# Pairing a minibinder with a strand and helix of a family 20 glycosylhydrolase

An exposed β-strand beside a helix poses two chemical problems. A binder must satisfy the strand's backbone hydrogen bonds while fitting side chains against a neighbouring mixture of greasy, polar and charged groups. Here the site belonged to a family 20 glycosylhydrolase from Mammaliicoccus sciuri, and the partner was a 66-residue minibinder. All structures and binding effects described below were computed, not measured.

Target sequence: MQQNLHNHNGQYLQLHFSDDENYAIESEYFDRKNFSNPYYLAKVEVKSLIEYSNDLNVMIVPDMDFPAHSKAFLSLIKQNDESLYQEIISDYSDNTLDFFSNRKAVDVTNRQIDEITELFKQPQFAEQQRIVLGGDEVAGGGAHQNSFIEYMNQIGDYAFQQGYEPQMWNDMVTHEVSVLELYGTNFVL

Starting binder sequence: DDDRRRARELLERFLRRASNITVSIGPNGLEIVVTVDGDRYRFDFDDFTPSEVLPLIAEIIEEIAR

Predicted starting complex, target first:
Amino acid sequence: MQQNLHNHNGQYLQLHFSDDENYAIESEYFDRKNFSNPYYLAKVEVKSLIEYSNDLNVMIVPDMDFPAHSKAFLSLIKQNDESLYQEIISDYSDNTLDFFSNRKAVDVTNRQIDEITELFKQPQFAEQQRIVLGGDEVAGGGAHQNSFIEYMNQIGDYAFQQGYEPQMWNDMVTHEVSVLELYGTNFVL
Amino acid sequence: DDDRRRARELLERFLRRASNITVSIGPNGLEIVVTVDGDRYRFDFDDFTPSEVLPLIAEIIEEIAR
């Protein structure tokens, strides 16, 4: 493998666009006209940035937060479908999707993964594409690790099916639980 | 402007050694977190308009590629 002598970590930039305060990429699933004072990139702008980056041999890694740190995403869902919002919001926090075997919460997450994985396709880096899915600071996740891991495995497996190596933060999973419950997933920690 | 210029110069030095570079798009600008030897260094660029976001990300990409 040939490495860039100027950058020992391989040439990539991680682009974090979704947290509690912001959802910064255009989505076909949200009407953004009611989202107060948002920064966001149009899909055409993201594609242009990716093309520019790839011409320089730099991969772009999308980075978004599930199930916690999702307040901006959840606010967009609420504005567009209040009934769905009520079904997928966690009892533990208003910034968190319900990770307790909630099929609709998984489906909503996977719809967003579909949109992002399609947008960020980089054939130049096909074997190396990654997506960061969060998994940090999840209210209730420490006390309910089996439910948290089940949710993360479902969305990670889905991202893997789209050709991306899923990555998560490991601060919510103890070493013992991580070993037992992350078997069979493709997460990179 | 002097603070912004100094921050950019320091960021460029850190980018050459980074094991991970994360750009976060926030409501007030960009946050860049650079990991060097396991330590995280945060650079905030807060006085940008939305139209300045892409050019700034492109500048970071150029420095990574250098």

Initially, the binder's first strand paired with target Q14 and H16, and its second helix lay against target L41, L49, Y52 and L56. Each variant was made from, and compared with, the working design, meaning the best one up to that point. All mutations are in the binder.

## I25R

Binder I25, on the first strand, nestled among target L15, A24, Y39 and L41, while its backbone hydrogen-bonded to target H16 and N22. Replacing it with arginine was predicted to diminish binding. R25 still touched target A24 and Y39 but lost both leucines and the backbone bonds. A long, charged side chain probably suited this hydrophobic recess poorly.

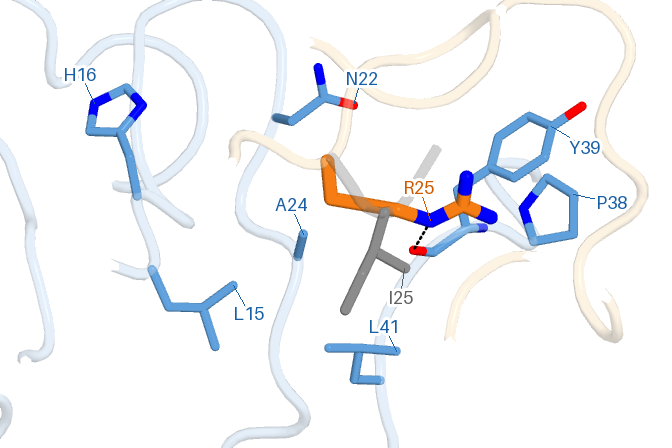
Binder mutation I25R near target L15, A24, Y39 and L41, with the old side chain gray, the new one orange and target residues blue. Only one of the repeated predictions is pictured each time, with dashes for its possible hydrogen bonds; only those that persist from model to model count as bonds in the text.

## S19G, I25N and I64V

The backbone of binder S19 bonded to target Y12, I25 filled its recess, and I64 on the second helix touched target Q11, L13 and V58. The triple variant scored far below the working design. It could not be placed reliably on the target, leaving no contacts to interpret. A polar residue at 25 is a plausible culprit, given the arginine result, but the other mutations may have contributed.

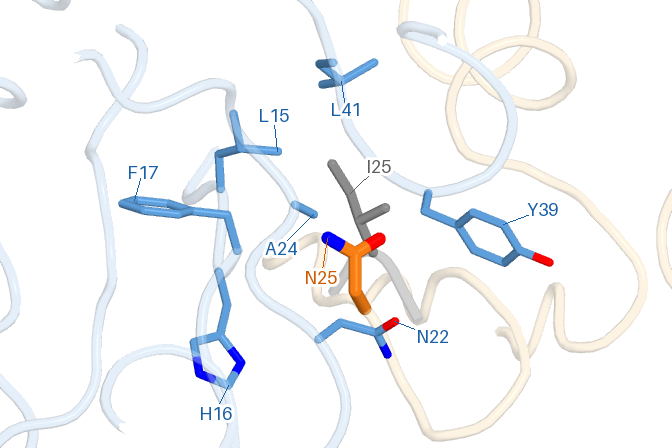
Binder mutation I25N, shown with target L15, A24, Y39 and L41.

## P27F

In the loop after the first strand, binder P27 rested against target E21. Phenylalanine left predicted binding essentially unchanged and was not kept. Its ring met target N37 instead, apparently trading one peripheral contact for another.

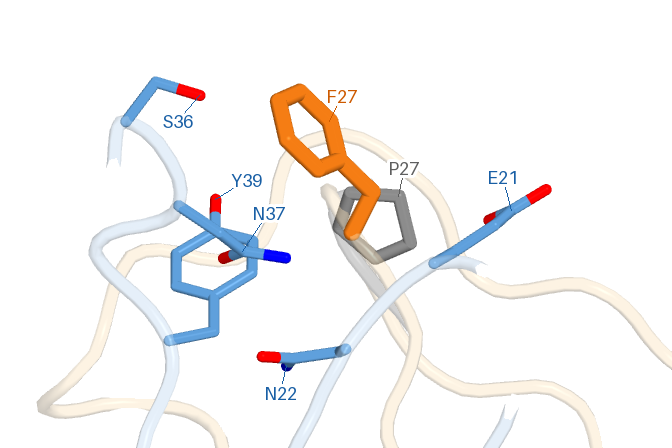
Binder mutation P27F, shown with target E21, N37 and Y39.

## S24Y, L54D and E62P

Binder S24 hydrogen-bonded to target H16. On the second helix, L54 lay against target L41, E45 and L49, and E62 hydrogen-bonded to target Y52. Together these mutations were expected to hurt binding severely.

Y24 and P62 kept contact with their partners but lost the hydrogen bonds, and D54 hardly reached its neighbours. An acid near target E45 and a proline within a helix were both likely liabilities, though their effects could not be separated.

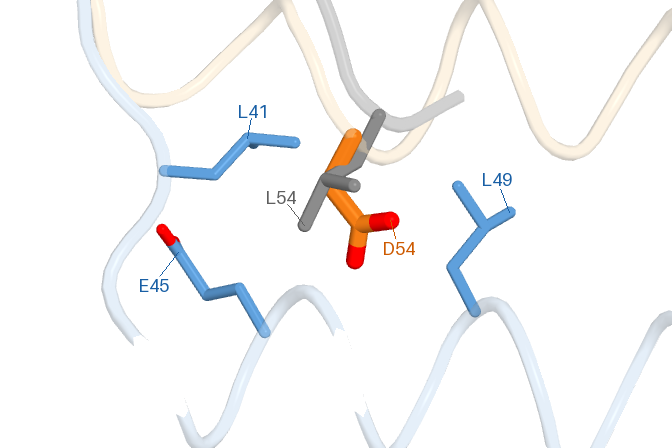
Binder mutation L54D, shown with target L41, E45 and L49.

## R40Y, L54E and A65L

Binder R40, on the third strand, had no lasting contact with the target. L54 touched target L41, E45 and L49, and A65, near the end of the second helix, touched target L56. This variant was expected to be a much weaker binder.

Y40 also stayed clear of the target, and L65 added contact with target V58. E54 hydrogen-bonded to target S48 but brought its negative charge close to target E45, while binder I21 and I61 lost target L13. Repulsion and lost hydrophobic contact may have outweighed the gains.

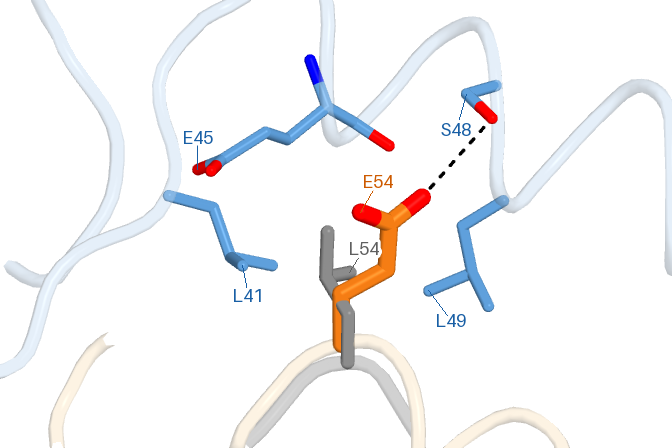
Binder mutation L54E, shown with target L41, E45, S48 and L49.

## N20D, R40E and A65L

Binder N20 hydrogen-bonded to target Y12, R40 lay outside the interface, and A65 met target L56. The combination scored below the working design. D20 lost the hydrogen bond, and E40 made no persistent contact. L65 again reached target V58, and again binder I21 and I61 lost target L13. That repetition suggested that bulk at 65 disturbed the helix's fit, although A65L was never tested alone.

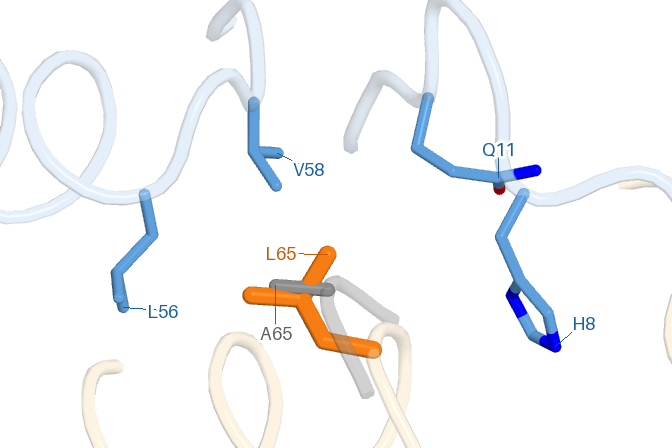
Binder mutation A65L, shown with target L56 and V58.

## V23A

Binder V23 touched target L13 and L15 and paired through its backbone with target Q14 and H16. Trimming it to alanine made little difference to predicted binding, and valine stayed. The binder moved somewhat and A23 lost target L15, but the backbone pairing survived, perhaps explaining the tolerance.

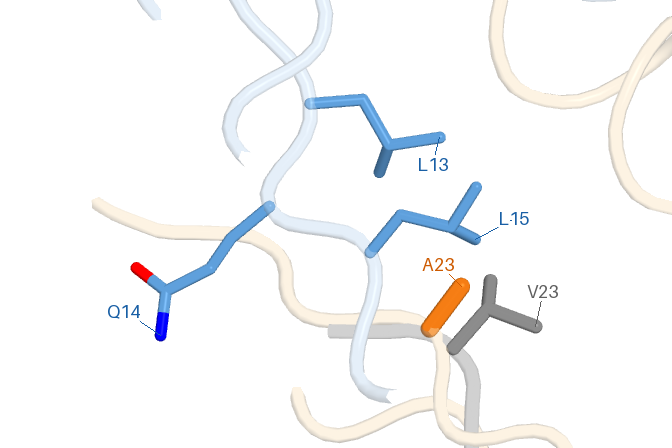
Binder mutation V23A, shown with target L13, Q14 and L15.

## G26F

Binder G26, at the end of the first strand, only grazed target N22 and Y39. With phenylalanine there, the variant scored about level with the working design and was set aside. The ring lay against target D19 and E21, but backbone bonds from binder I25 to target N22 and from binder F48 to target Y39 disappeared. Gains and losses may have cancelled.

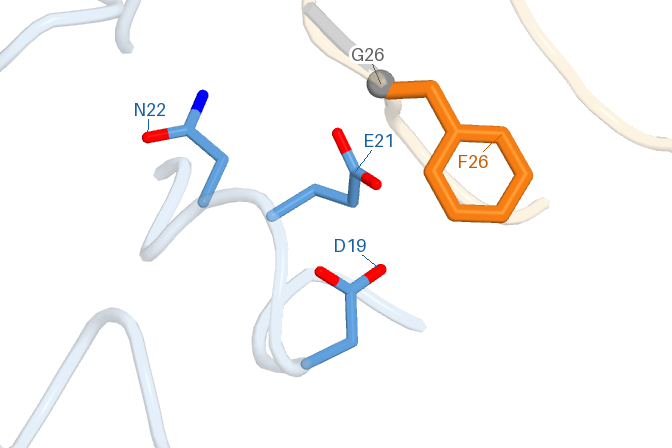
Binder mutation G26F, shown with target D19, E21 and N22.

## T22S, E62I and A65Y

Binder T22 leaned on target Q14, E62 hydrogen-bonded to target Y52, and A65 touched target L56. Changing all three was predicted to diminish binding. S22 scarcely met target Q14, I62 touched Y52 without a hydrogen bond, and Y65 stayed on L56. As in the other variants with a larger residue at 65, binder I21 and I61 lost target L13. Any of these losses could have mattered.

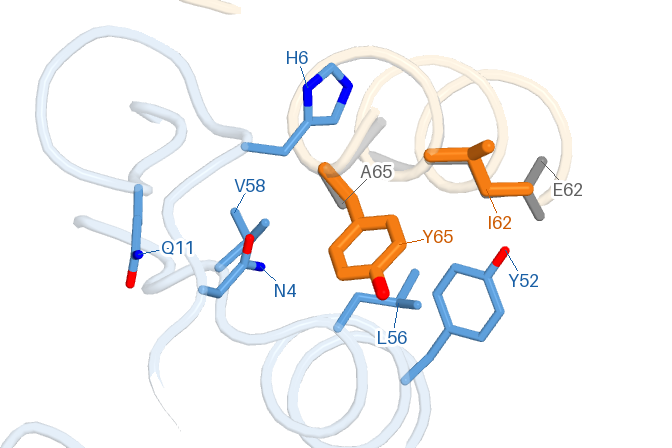
Binder mutations A65Y and E62I, shown with target Y52, L56 and V58.

## I21L, S24N and P50E

Binder I21 touched target L13 and paired with the Q14 backbone, S24 bonded to target H16, and P50 on the second helix rested against target Y39. These mutations were expected to hurt binding. L21 and N24 preserved their predecessors' contacts, but E50 made little contact, and binder I61 lost target L13 and I60. Poorer seating of the helix was a possible cause.

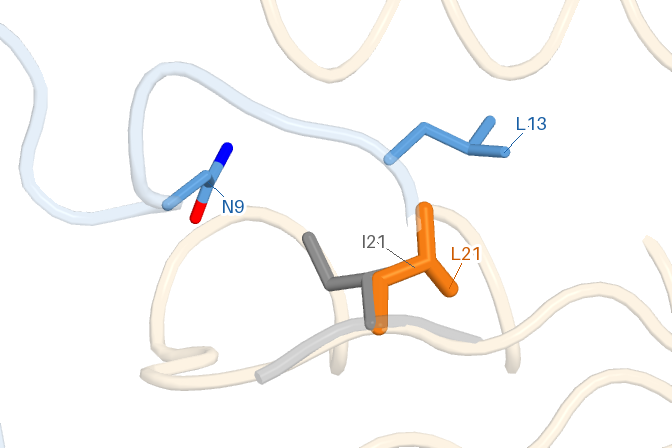
Binder mutation I21L, shown with target N9 and L13.

## I21T

Here binder I21, with its side chain against target L13 and its backbone bonded to Q14, changed alone. Threonine was predicted to boost binding, and this variant became the working design.

T21 kept both interactions, and farther along the strand binder G26 gained a backbone hydrogen bond to target N22. Threonine has the strand-favouring β-branch of isoleucine but less bulk, which may have let the strand settle more closely. The local contacts alone did not explain the gain.

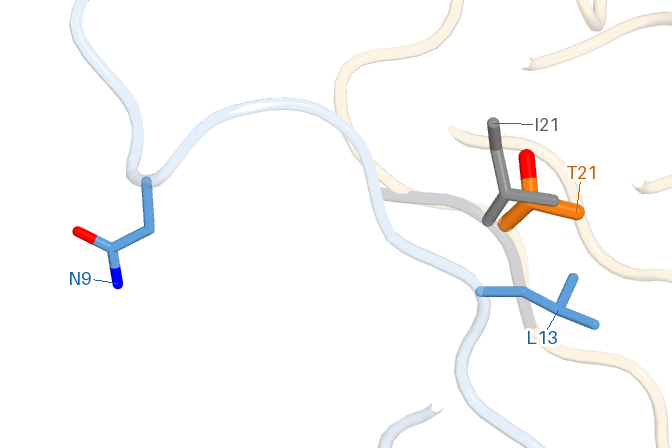
Binder mutation I21T, shown with target N9 and L13.

## V23D, P27T and I61L

Binder V23 sat in the paired strand, P27 touched target E21, and I61 lay among target L13, L49, S53, V58 and I60. The variant scored far below the new working design.

The binder shifted, D23 lost its hold on the target, and binder E31 took over the backbone pairing with target H16. T27 only brushed target E21, while L61 gained target Y52 but lost L49 and I60. Since alanine had been tolerated at 23, a charge facing the target's leucines was the likeliest, though unproven, cause.

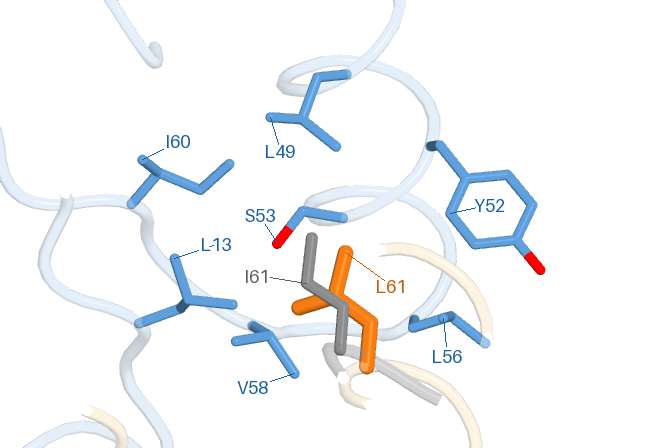
Binder mutation I61L, shown with target L13, L49, Y52, V58 and I60.

## T22V, P50N and L54Q

In the working design, binder T22 hydrogen-bonded to target Q14, P50 touched target P38 and Y39, and L54 touched target L41, E45 and L49. The triple variant was expected to be a stronger binder, and all three mutations were carried forward.

V22 kept contact with target Q14 without the hydrogen bond. N50 bonded to the backbone of target Y40, and Q54 to that of target E45 while still touching L49. Binder V53 gained target L41, although T21 lost target L13. Neutral amides can donate hydrogen bonds without adding charge, which may explain the contrast with the variants carrying acids at 50 or 54. No single mutation could be credited.

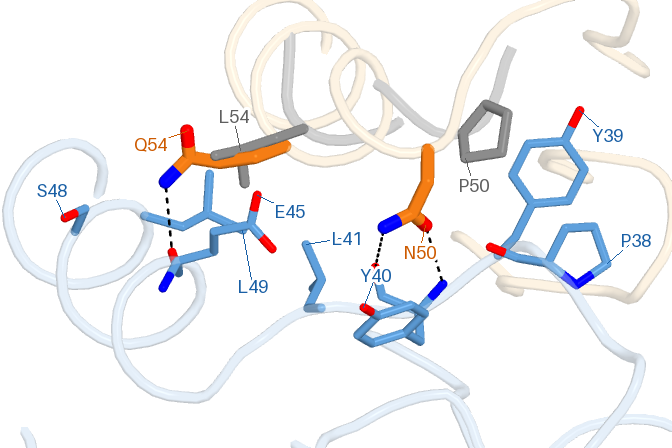
Binder mutations L54Q and P50N, shown with target Y39, Y40, E45 and L49.

## D3Y

Binder D3, on the first helix, lay away from the interface. Tyrosine was expected neither to help nor to hurt, and was not adopted. Y3 likewise formed no regular contact, probably accounting for the indifference.

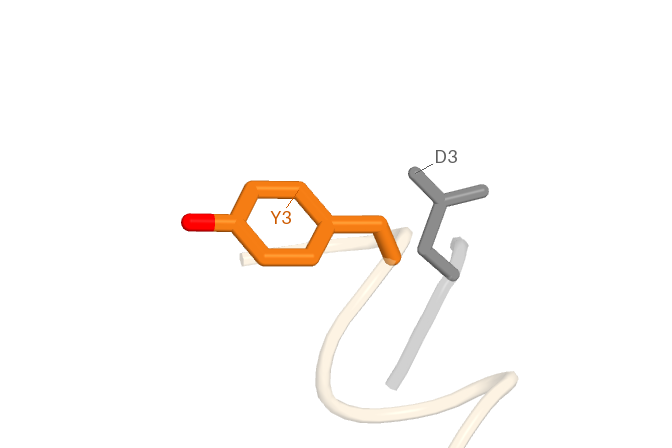
Binder mutation D3Y, with no target residue near enough to be drawn.

## V53K

Binder V53, on the second helix, now touched target Y39 and L41. The lysine variant scored below the working design. K53 kept target L41 and bonded to the Y40 backbone, but lost Y39. Packing also disappeared between binder N50, Q54 and A65 and target Y40, L49 and L56, respectively. The long side chain seemed to buy its hydrogen bond at the expense of the helix's fit.

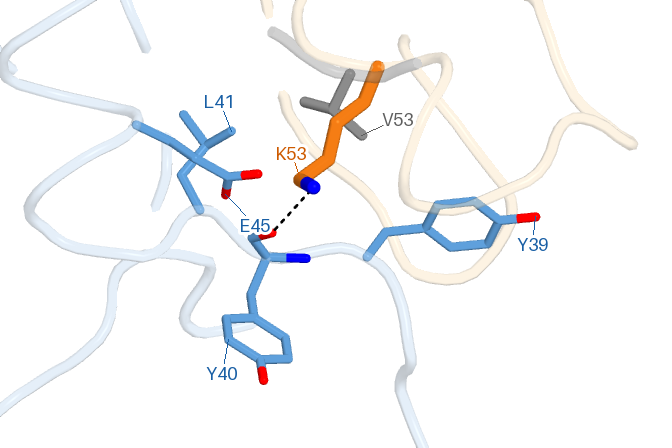
Binder mutation V53K, shown with target Y39, Y40 and L41.

## S19E, N20E and G26K

Binder S19 by now only skimmed target Y12, N20 hydrogen-bonded to it, and the G26 backbone bonded to target N22. Predicted binding hardly moved with these mutations, so none was retained. K26 formed salt bridges with target D19 and E21, while E19 and E20 barely engaged Y12. The bridges may have offset the lost hydrogen bonds, or may simply have been worth little in competition with water.

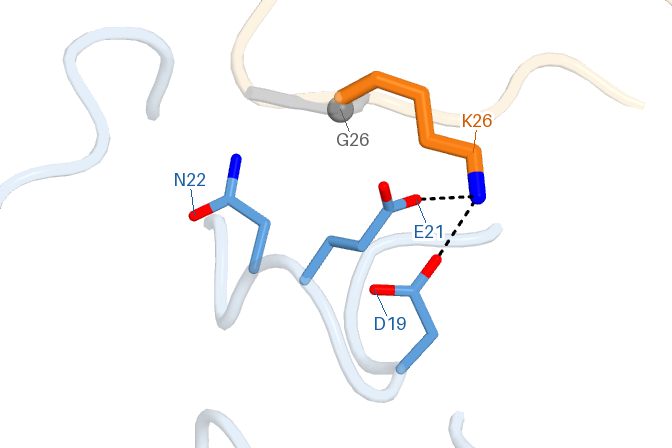
Binder mutation G26K, shown with target D19, E21 and N22.

## E62D

Binder E62 lay against target Y52 and hydrogen-bonded to it. Aspartate scored about the same, and the working design kept glutamate. D62 maintained both interactions, suggesting that either acid could reach the tyrosine.

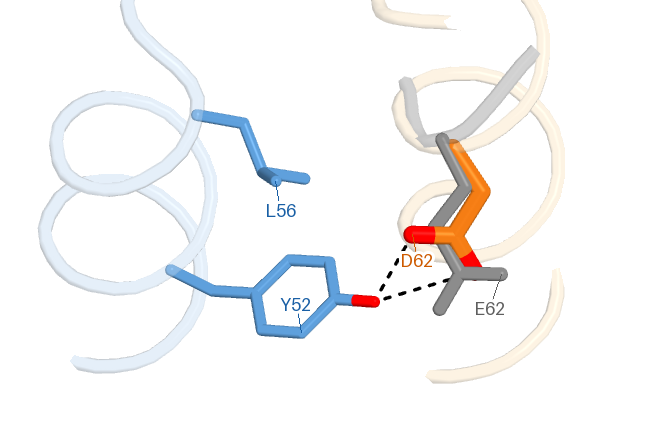
Binder mutation E62D, shown with target Y52 and L56.

## The final design

The best design carried I21T, T22V, P50N and L54Q. It scored above the starting binder, and its interface was predicted with confidence.

Final binder sequence: DDDRRRARELLERFLRRASNTVVSIGPNGLEIVVTVDGDRYRFDFDDFTNSEVQPLIAEIIEEIAR

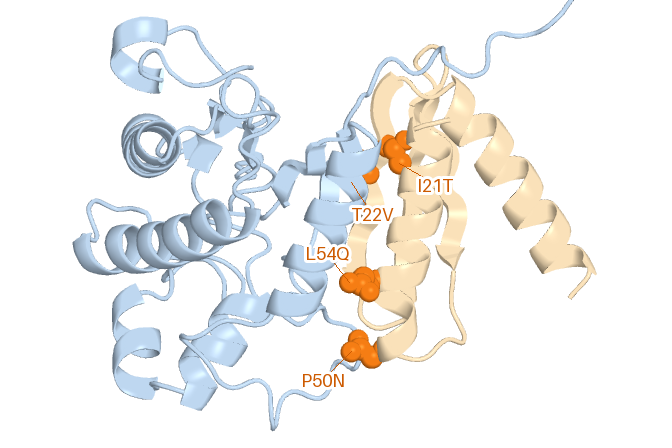
The final complex, with the target pale blue, the binder pale orange and side chains that differ from the start as orange spheres.

## What the target wants

The predictions favoured a strand at binder positions 21 to 25 paired with target Q14 and H16. Threonine was preferred to isoleucine at 21, a small nonpolar residue sufficed at 23, and isoleucine at 25 suited the recess lined by target L15, A24, Y39 and L41.

Along the second helix, they favoured valine at 53 and, in combination with V22, neutral amides at 50 and 54 that bonded to the target backbone. Nonpolar I57, A58, I61, I64 and A65 covered the surface around target L13, L49, Y52, L56 and V58, and either acid at 62 could bond to target Y52.

The predictions argued most directly against arginine at 25 and lysine at 53. Combined mutations also cautioned against asparagine at 25, acids at 23, 50 or 54, proline at 62 and bulk at 65. New contacts from positions 26 and 27 brought no net predicted benefit.